# Nanobody designs against carbon monoxide dehydrogenase

The target is carbon monoxide dehydrogenase from Chloroflexota.

Target sequence: MKLNGAVNVSAPREEVWQLFMDPTQLCRVVPGCEQAQRVDDTHYEALLAVKIQFMTIRARAHGTLLEAREPDHLVAEMVGEPLAMAGAFRAHLVVDLIPISMTGGTEVRYTIELSMLGRLASLGEAIIRATANRLASQFAANVAQLFSAQAQEPGQR

Starting nanobody, numbered sequentially along the chain: DVQLVESGGGLVQAGGSLRLSCAASGFTLSSYGVYWGRQAPGKGREWVSDISRGGDETYYASSVKGRFTISRDNAKNTLYLQMNNLKPEDTALYYCVKLDFTWHGMSEVWGQGTQVTVSS

This is the structural model for those sequences.
């Protein structure tokens, strides 16, 4: 299942890049992220609590940074499993940071490819797509809000 | 090595019962996501049931809820599926699946399966 989206933020690419490279700050904007830490230069761990319909599914996730072309392109992969039910998920994320010349801001474009196994797969594409779209929209809002609060002096060197 | 060996399938009349077993070796069953799946002739694979690692929560596909009961015996490292009030639609190859989960991705380890055939 593939999802695409974009969000404009009022910060230069270099500041947005630092958000994506810092798992602690990224966790503050990823919906349902309760905890995240760096394991090494390219690996991260996280605890997630994701609402799907009427239930909250808590999961442990492992992230790998597959490609990073600072400050404008990254590829990452996350795999995770629910703590209670049998399931697994994989997300392949591509992010492009595109400068907005007129404002000095950044367009954050993303593509997400999702795969699921076990109980998660049985929920059906419609439910998963609706959940993923909601989470992506909330992520975009959180990112925009983060940089709006900081939008006094974007992009010091 | 990781192995999953299913047994307990067979031919049964509609309304009948069977108990499936999945003997696991090479890993501790209660430490991983493990589930029962099935594949009916000409159809894709379907998740049927799983049990939480702690054993206190069970989950079922809507098509089997109320008729099937999953359980686990940690001392025997064995997963069970009690199937009651069987219907012809339950005819399938039944297998247990271990979820393998690493930094480099996710995959499934499958048993060979045990055939369940429900005659009308």
């Amino acid at each position: 299942m593939k999802l695409n989206g974009a969000v404009n933020v009022s910060a230069p690419r270099e500041e947005v890049w630092q958000l994506f490279m810092d798992p602690t700050q990224l966790c503050r904007v990823v919906p349902g992220c309760e905890q995240a830490q760096r394991v090494d230069d390219t690996h991260y761990e996280a605890l997630l609590a994701v609402k799907i319909q009427f239930m909250t599914i808590r999961a442990r996730a492992h992230g790998t940074l597959l490609e990073a072309r600072e400050p404008d392109h990254l590829v990452a992969e996350m795999v995770g499993e629910p703590l209670a039910m049998a399931g697994a998920f994989r997300a392949h994320l591509v992010v492009d940071l595109i400068p907005i010349s007129m404002t000095g801001g950044t367009e954050v474009r993303y593509t997400i490819e999702l795969s699921m196994l076990g109980r998660l797969a049985s929920l059906g594409e419609a439910i998963i797509r609706a959940t993923a779209n909601r989470l992506a929209s909330q992520f975009a809002a959180n990112v925009a809000q983060l940089f709006s609060a900081q939008a006094q002096e974007p992009g010091q060197r | 090595d990781v192995q999953l060996v299913e047994s307990g399938g067979g031919l049964v009349q509609a309304g009948g019962s069977l108990r499936l077993s999945c003997a696991a070796s090479g890993f501790t069953l209660s430490s991983y996501g493990v589930y029962w799946g099935r594949q009916a002739p000409g159809k894709g694979r379907e998740w049927v049931s799983d049990i939480s690692r702690g054993g206190d929560e069970t989950y079922y596909a809507s098509s089997v809820k109320g008729r099937f009961t999953i359980s686990r015996d940690n001392a025997k490292n064995t997963l069970y599926l009690q199937m009651n009030n069987l219907k012809p639609e339950d005819t399938a190859l039944y297998y247990c699946v271990k979820l393998d989960f690493t930094w480099h991705g996710m995959s499934e380890v499958w048993g060979q399966g045990t055939q369940v055939t429900v005659s009308s």

All structures and binding outcomes here are computed rather than measured.

## CDR3 and neighbouring CDR2

Against the starting design, W103→R + M106→F is predicted to give a poorer binder. In CDR3, W103 lies against target V39, H43, Y44, E45 and H62 and makes a backbone hydrogen bond to T64, while binder M106 covers target A88, F89, R90, S115 and L117. The variant cannot be placed reliably, and disturbing either patch could explain the loss.

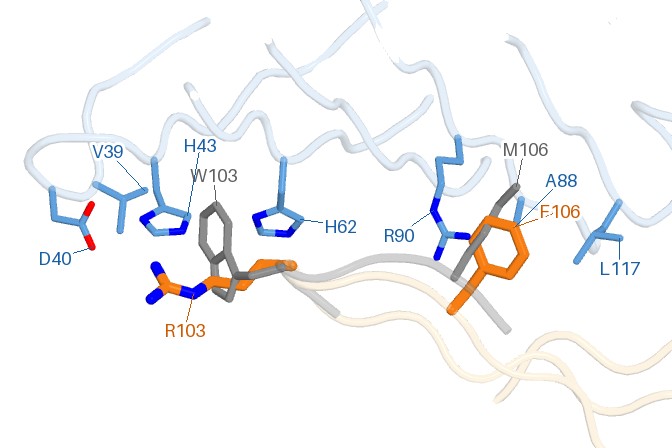
W103→R + M106→F near target H43, H62, R90 and L117, with old side chains gray, new ones orange and target residues blue. The close-ups each come from a single predicted structure, whose polar contacts are dashed; some don't hold up in repeat predictions, and the text doesn't count them.

M106→F + S107→N makes for a worse predicted binder. The original S107 only grazes target L117, and the new contacts are uncertain. A rigid ring may fit poorly where flexible methionine follows the target's strands, but neither design isolates M106→F.

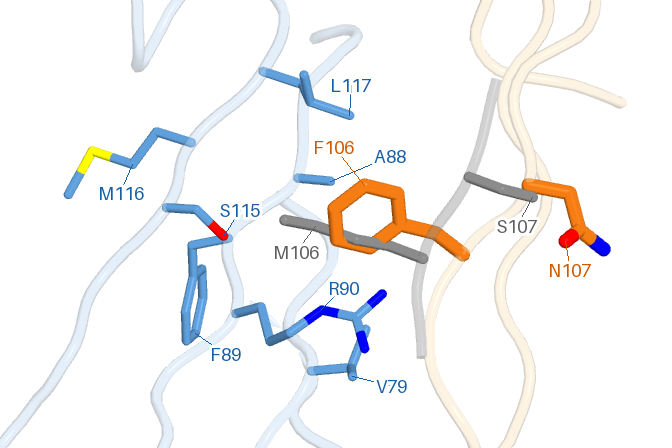
M106→F + S107→N beside target A88, F89, R90 and L117.

Y59→W + L99→Y seems to diminish modelled affinity. Beforehand, CDR2's Y59 rests on target M85, and CDR3's L99 on target A86, G87 and L117. Both edits add bulk at the same target loop, so crowding is plausible, though no dependable structure shows it.

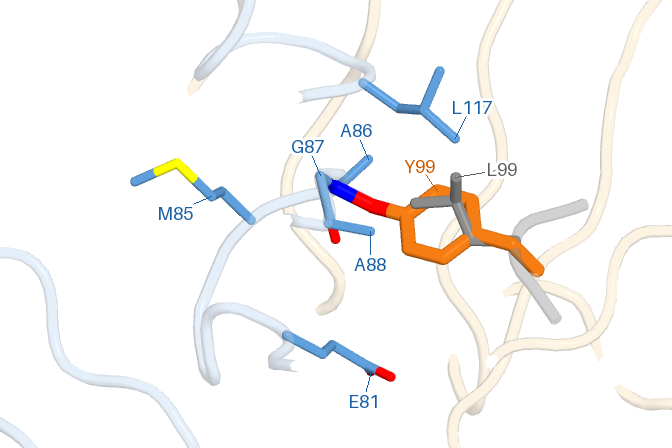
L99→Y beside target A86, G87 and L117.

Introducing F101→E is expected to lower binding. The CDR3 phenylalanine spans target H62, V79, G80 and E81. The glutamate's placement is unresolved, but it probably gives up nonpolar packing and brings a negative charge toward target E81.

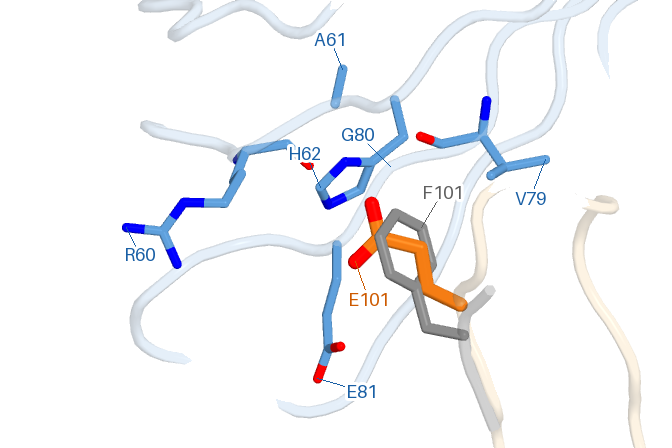
F101→E among target H62, V79, G80 and E81.

## CDR1 and CDR2 at the target's A84–A86 loop

In our computations, G33→S + Y35→F weakens binding. In CDR1, G33 just brushes target A86, and Y35 sits against target A86 and G118. With no reliable model of the variant complex, the cost could come from either the added side chain or the missing tyrosine hydroxyl.

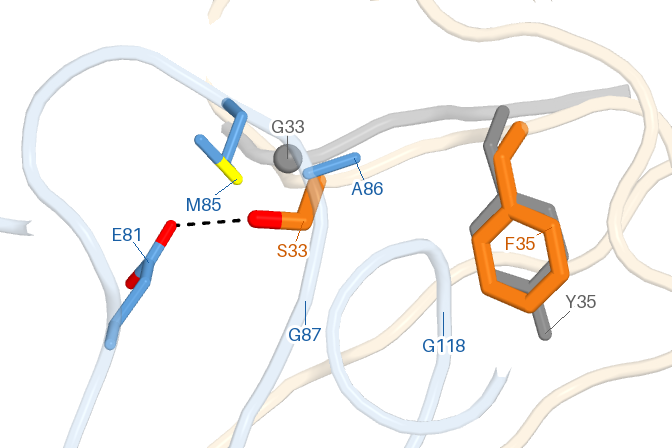
G33→S + Y35→F near target M85, A86 and G118.

Against the running best, still the starting design, S52→F is predicted to leave a poorer binder. The small CDR2 serine nestles against target A84. A phenyl ring may be too large for that space, although its contacts cannot be established.

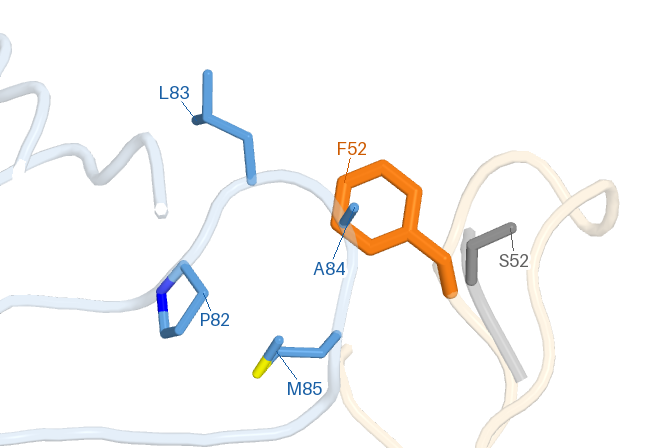
S52→F laid onto the earlier design's pose, near target L83, A84 and M85.

G33→L makes for a worse binder in the predictions. The binder's glycine approaches target A86 with no side chain to accommodate. The leucine variant finds no convincing arrangement, and together with the serine design this suggests there is little room here.

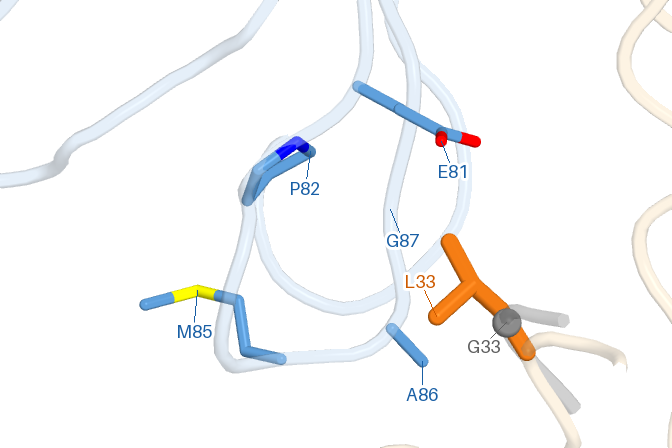
G33→L beside target E81, M85 and A86.

## CDR3 on the target's strands

W103→Y appears to reduce computed affinity. Tyrosine keeps the binder position aromatic, but its placement is uncertain. As the arginine-containing design also fares worse, the broad tryptophan ring system may be what reaches across target V39, H43 and H62.

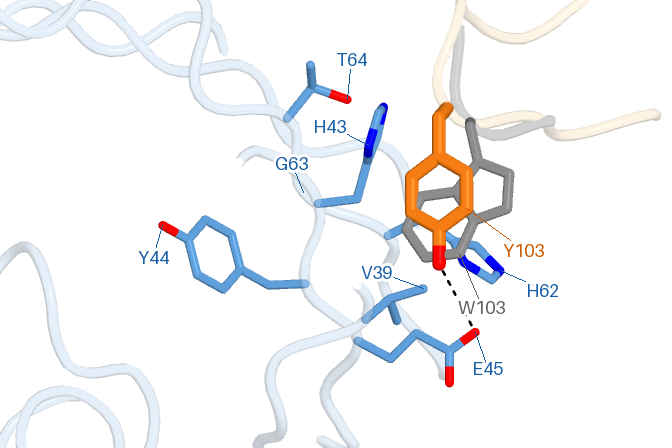
W103→Y among target V39, H43, H62 and T64.

Introducing H104→Q is expected to leave binding about the same, and the edit is not kept. The binder's histidine skims target H43 and E77, while glutamine skims only E77. Exchanging one lightly engaged polar side chain for another apparently matters little.

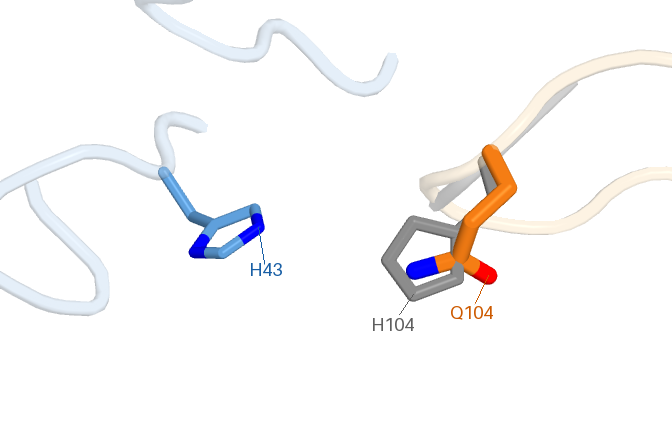
H104→Q next to target H43.

## CDR2 at target A84 and M85

Our calculations predict that S52→G weakens binding. Glycine removes the side chain that meets target A84, and the variant has no well-defined bound position. Lost contact or a floppier CDR2 could be responsible. With phenylalanine also disfavored, serine's size seems well matched to the site.

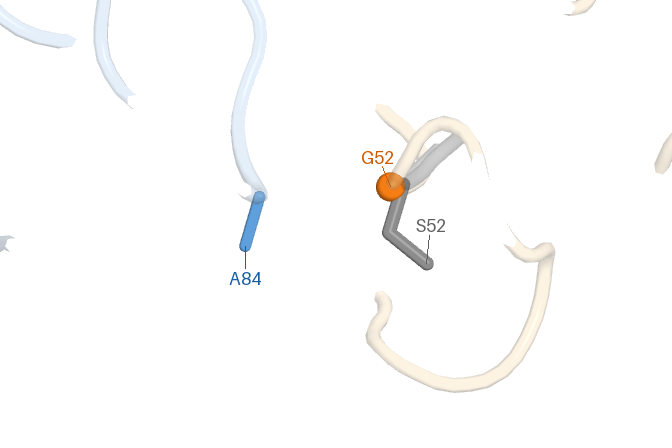
S52→G next to target A84.

Against the running best, Y59→F is predicted to give a better binder, and it is carried forward. Both rings lie on target M85, so the contacts do not explain the gain. Dropping the hydroxyl may suit this nonpolar neighbour.

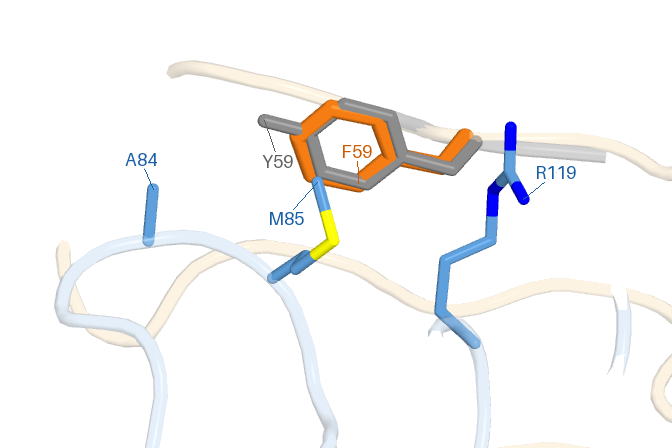
Y59→F beside target A84, M85 and R119.

## CDR3 at target T64 and E77

Added to Y59→F, H104→T makes for a better predicted binder and joins the running best. Where histidine hardly reaches target E77, threonine sits against T64 and E77 and makes a backbone hydrogen bond to target R90. Binder F101 also gains contact with target A88, while binder W103 loses target Y44. The short, branched side chain may let CDR3 settle more closely onto the strands.

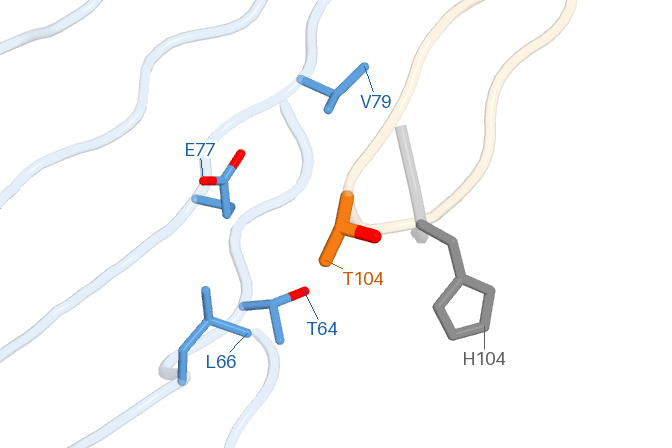
H104→T among target T64, L66, E77 and V79.

## The CDRs around target E81–A86

D50→I seems to diminish modelled affinity sharply. The CDR2 aspartate contacts target M85 and A86 and hydrogen-bonds to the A86 backbone. Isoleucine's side chain cannot make that bond, which is a likely cause, though the variant yields no trustworthy complex.

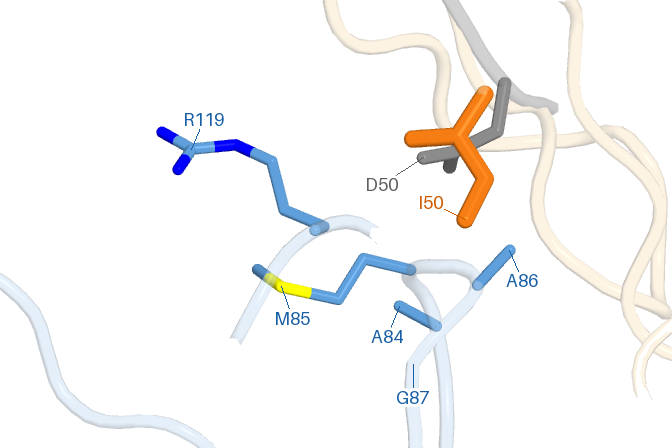
D50→I laid onto the earlier design's pose, near target M85, A86 and R119.

Introducing Y35→Q is expected to lower binding greatly. Glutamine's contacts are undetermined, but it probably cannot fill the space the CDR1 ring occupies against target A86 and G118. The earlier phenylalanine design hints that the hydroxyl matters too, although it carries a second edit.

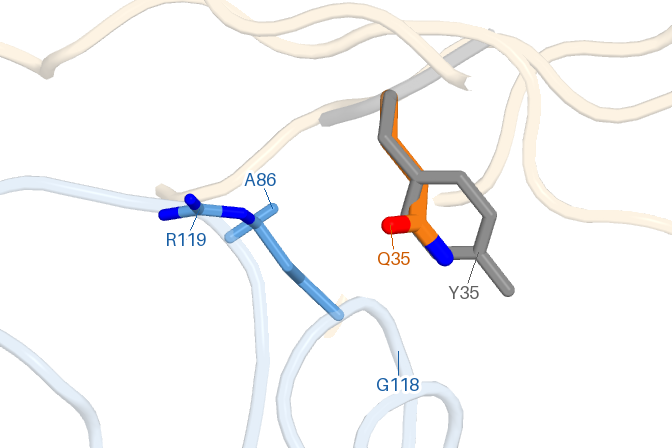
Y35→Q near target A86, G118 and R119.

In our computations, R53→K + D100→E strengthens binding, and both edits are kept. In CDR2, R53 forms a salt bridge with target E81 and a hydrogen bond to the target's L83 backbone, but lies near the positive target R60. Lysine keeps the salt bridge and sheds both the hydrogen bond and the close like charge. Neither acid at binder position 100 makes a lasting target contact. Reduced repulsion is a plausible reason, but the edits are not tested separately.

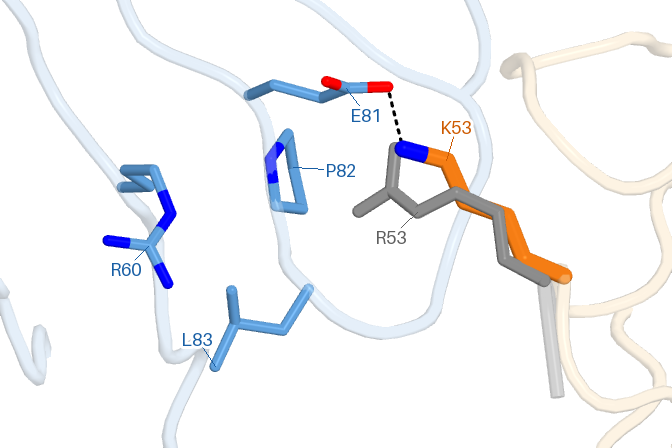
R53→K near target R60, E81 and L83.

Against the running best, S52→N + S107→Y is predicted to leave a much poorer binder. Asparagine only grazes target A84, and tyrosine stays as marginal to target L117 as serine. Binder D50 loses its contact with target M85 and its hydrogen bond to A86, and binder F59 loses target A84. This suggests that CDR2 is pushed off the loop, though either edit could contribute.

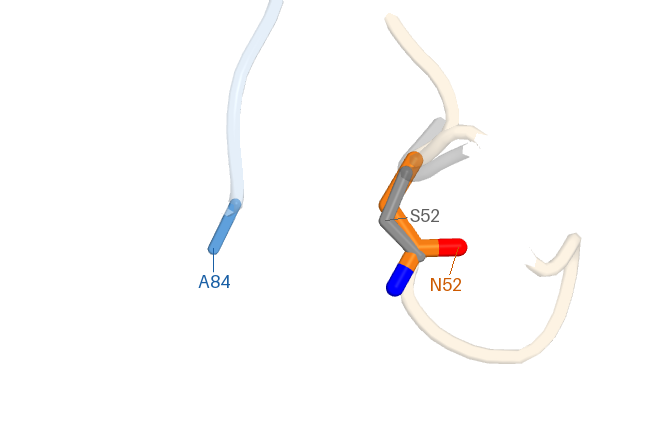
S52→N next to target A84.

## The whole interface

The best design carries R53→K + Y59→F + D100→E + H104→T. It is predicted to bind far better than the start, with moderate confidence in the modelled interface.

Best design: DVQLVESGGGLVQAGGSLRLSCAASGFTLSSYGVYWGRQAPGKGREWVSDISKGGDETFYASSVKGRFTISRDNAKNTLYLQMNNLKPEDTALYYCVKLEFTWTGMSEVWGQGTQVTVSS

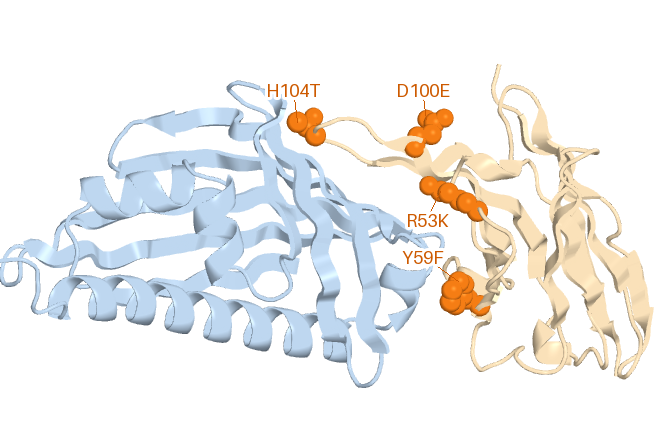
The final complex, with the target pale blue, the binder pale orange and side chains that differ from the start as orange spheres.

At the target's A84–A86 loop, the predictions favor a close fit from the binder: glycine at 33, tyrosine at 35, a hydrogen-bonding aspartate at 50, a small serine at 52 and phenylalanine at 59. A positive residue at 53, lysine in the best design, pairs with target E81. Binder W47, L99 and E108 cover the stretch around target L117 and G118, though none is edited alone.

On the target's strands, they favor large nonpolar CDR3 side chains at F101 and W103, a compact threonine at 104 and, less certainly, a flexible methionine at 106. They argue against adding bulk at 33 or 52, stripping the side chain from 52, placing an acid at 101, shrinking the ring system at 103 and, especially, giving up the ring at 35 or the hydrogen bond from 50.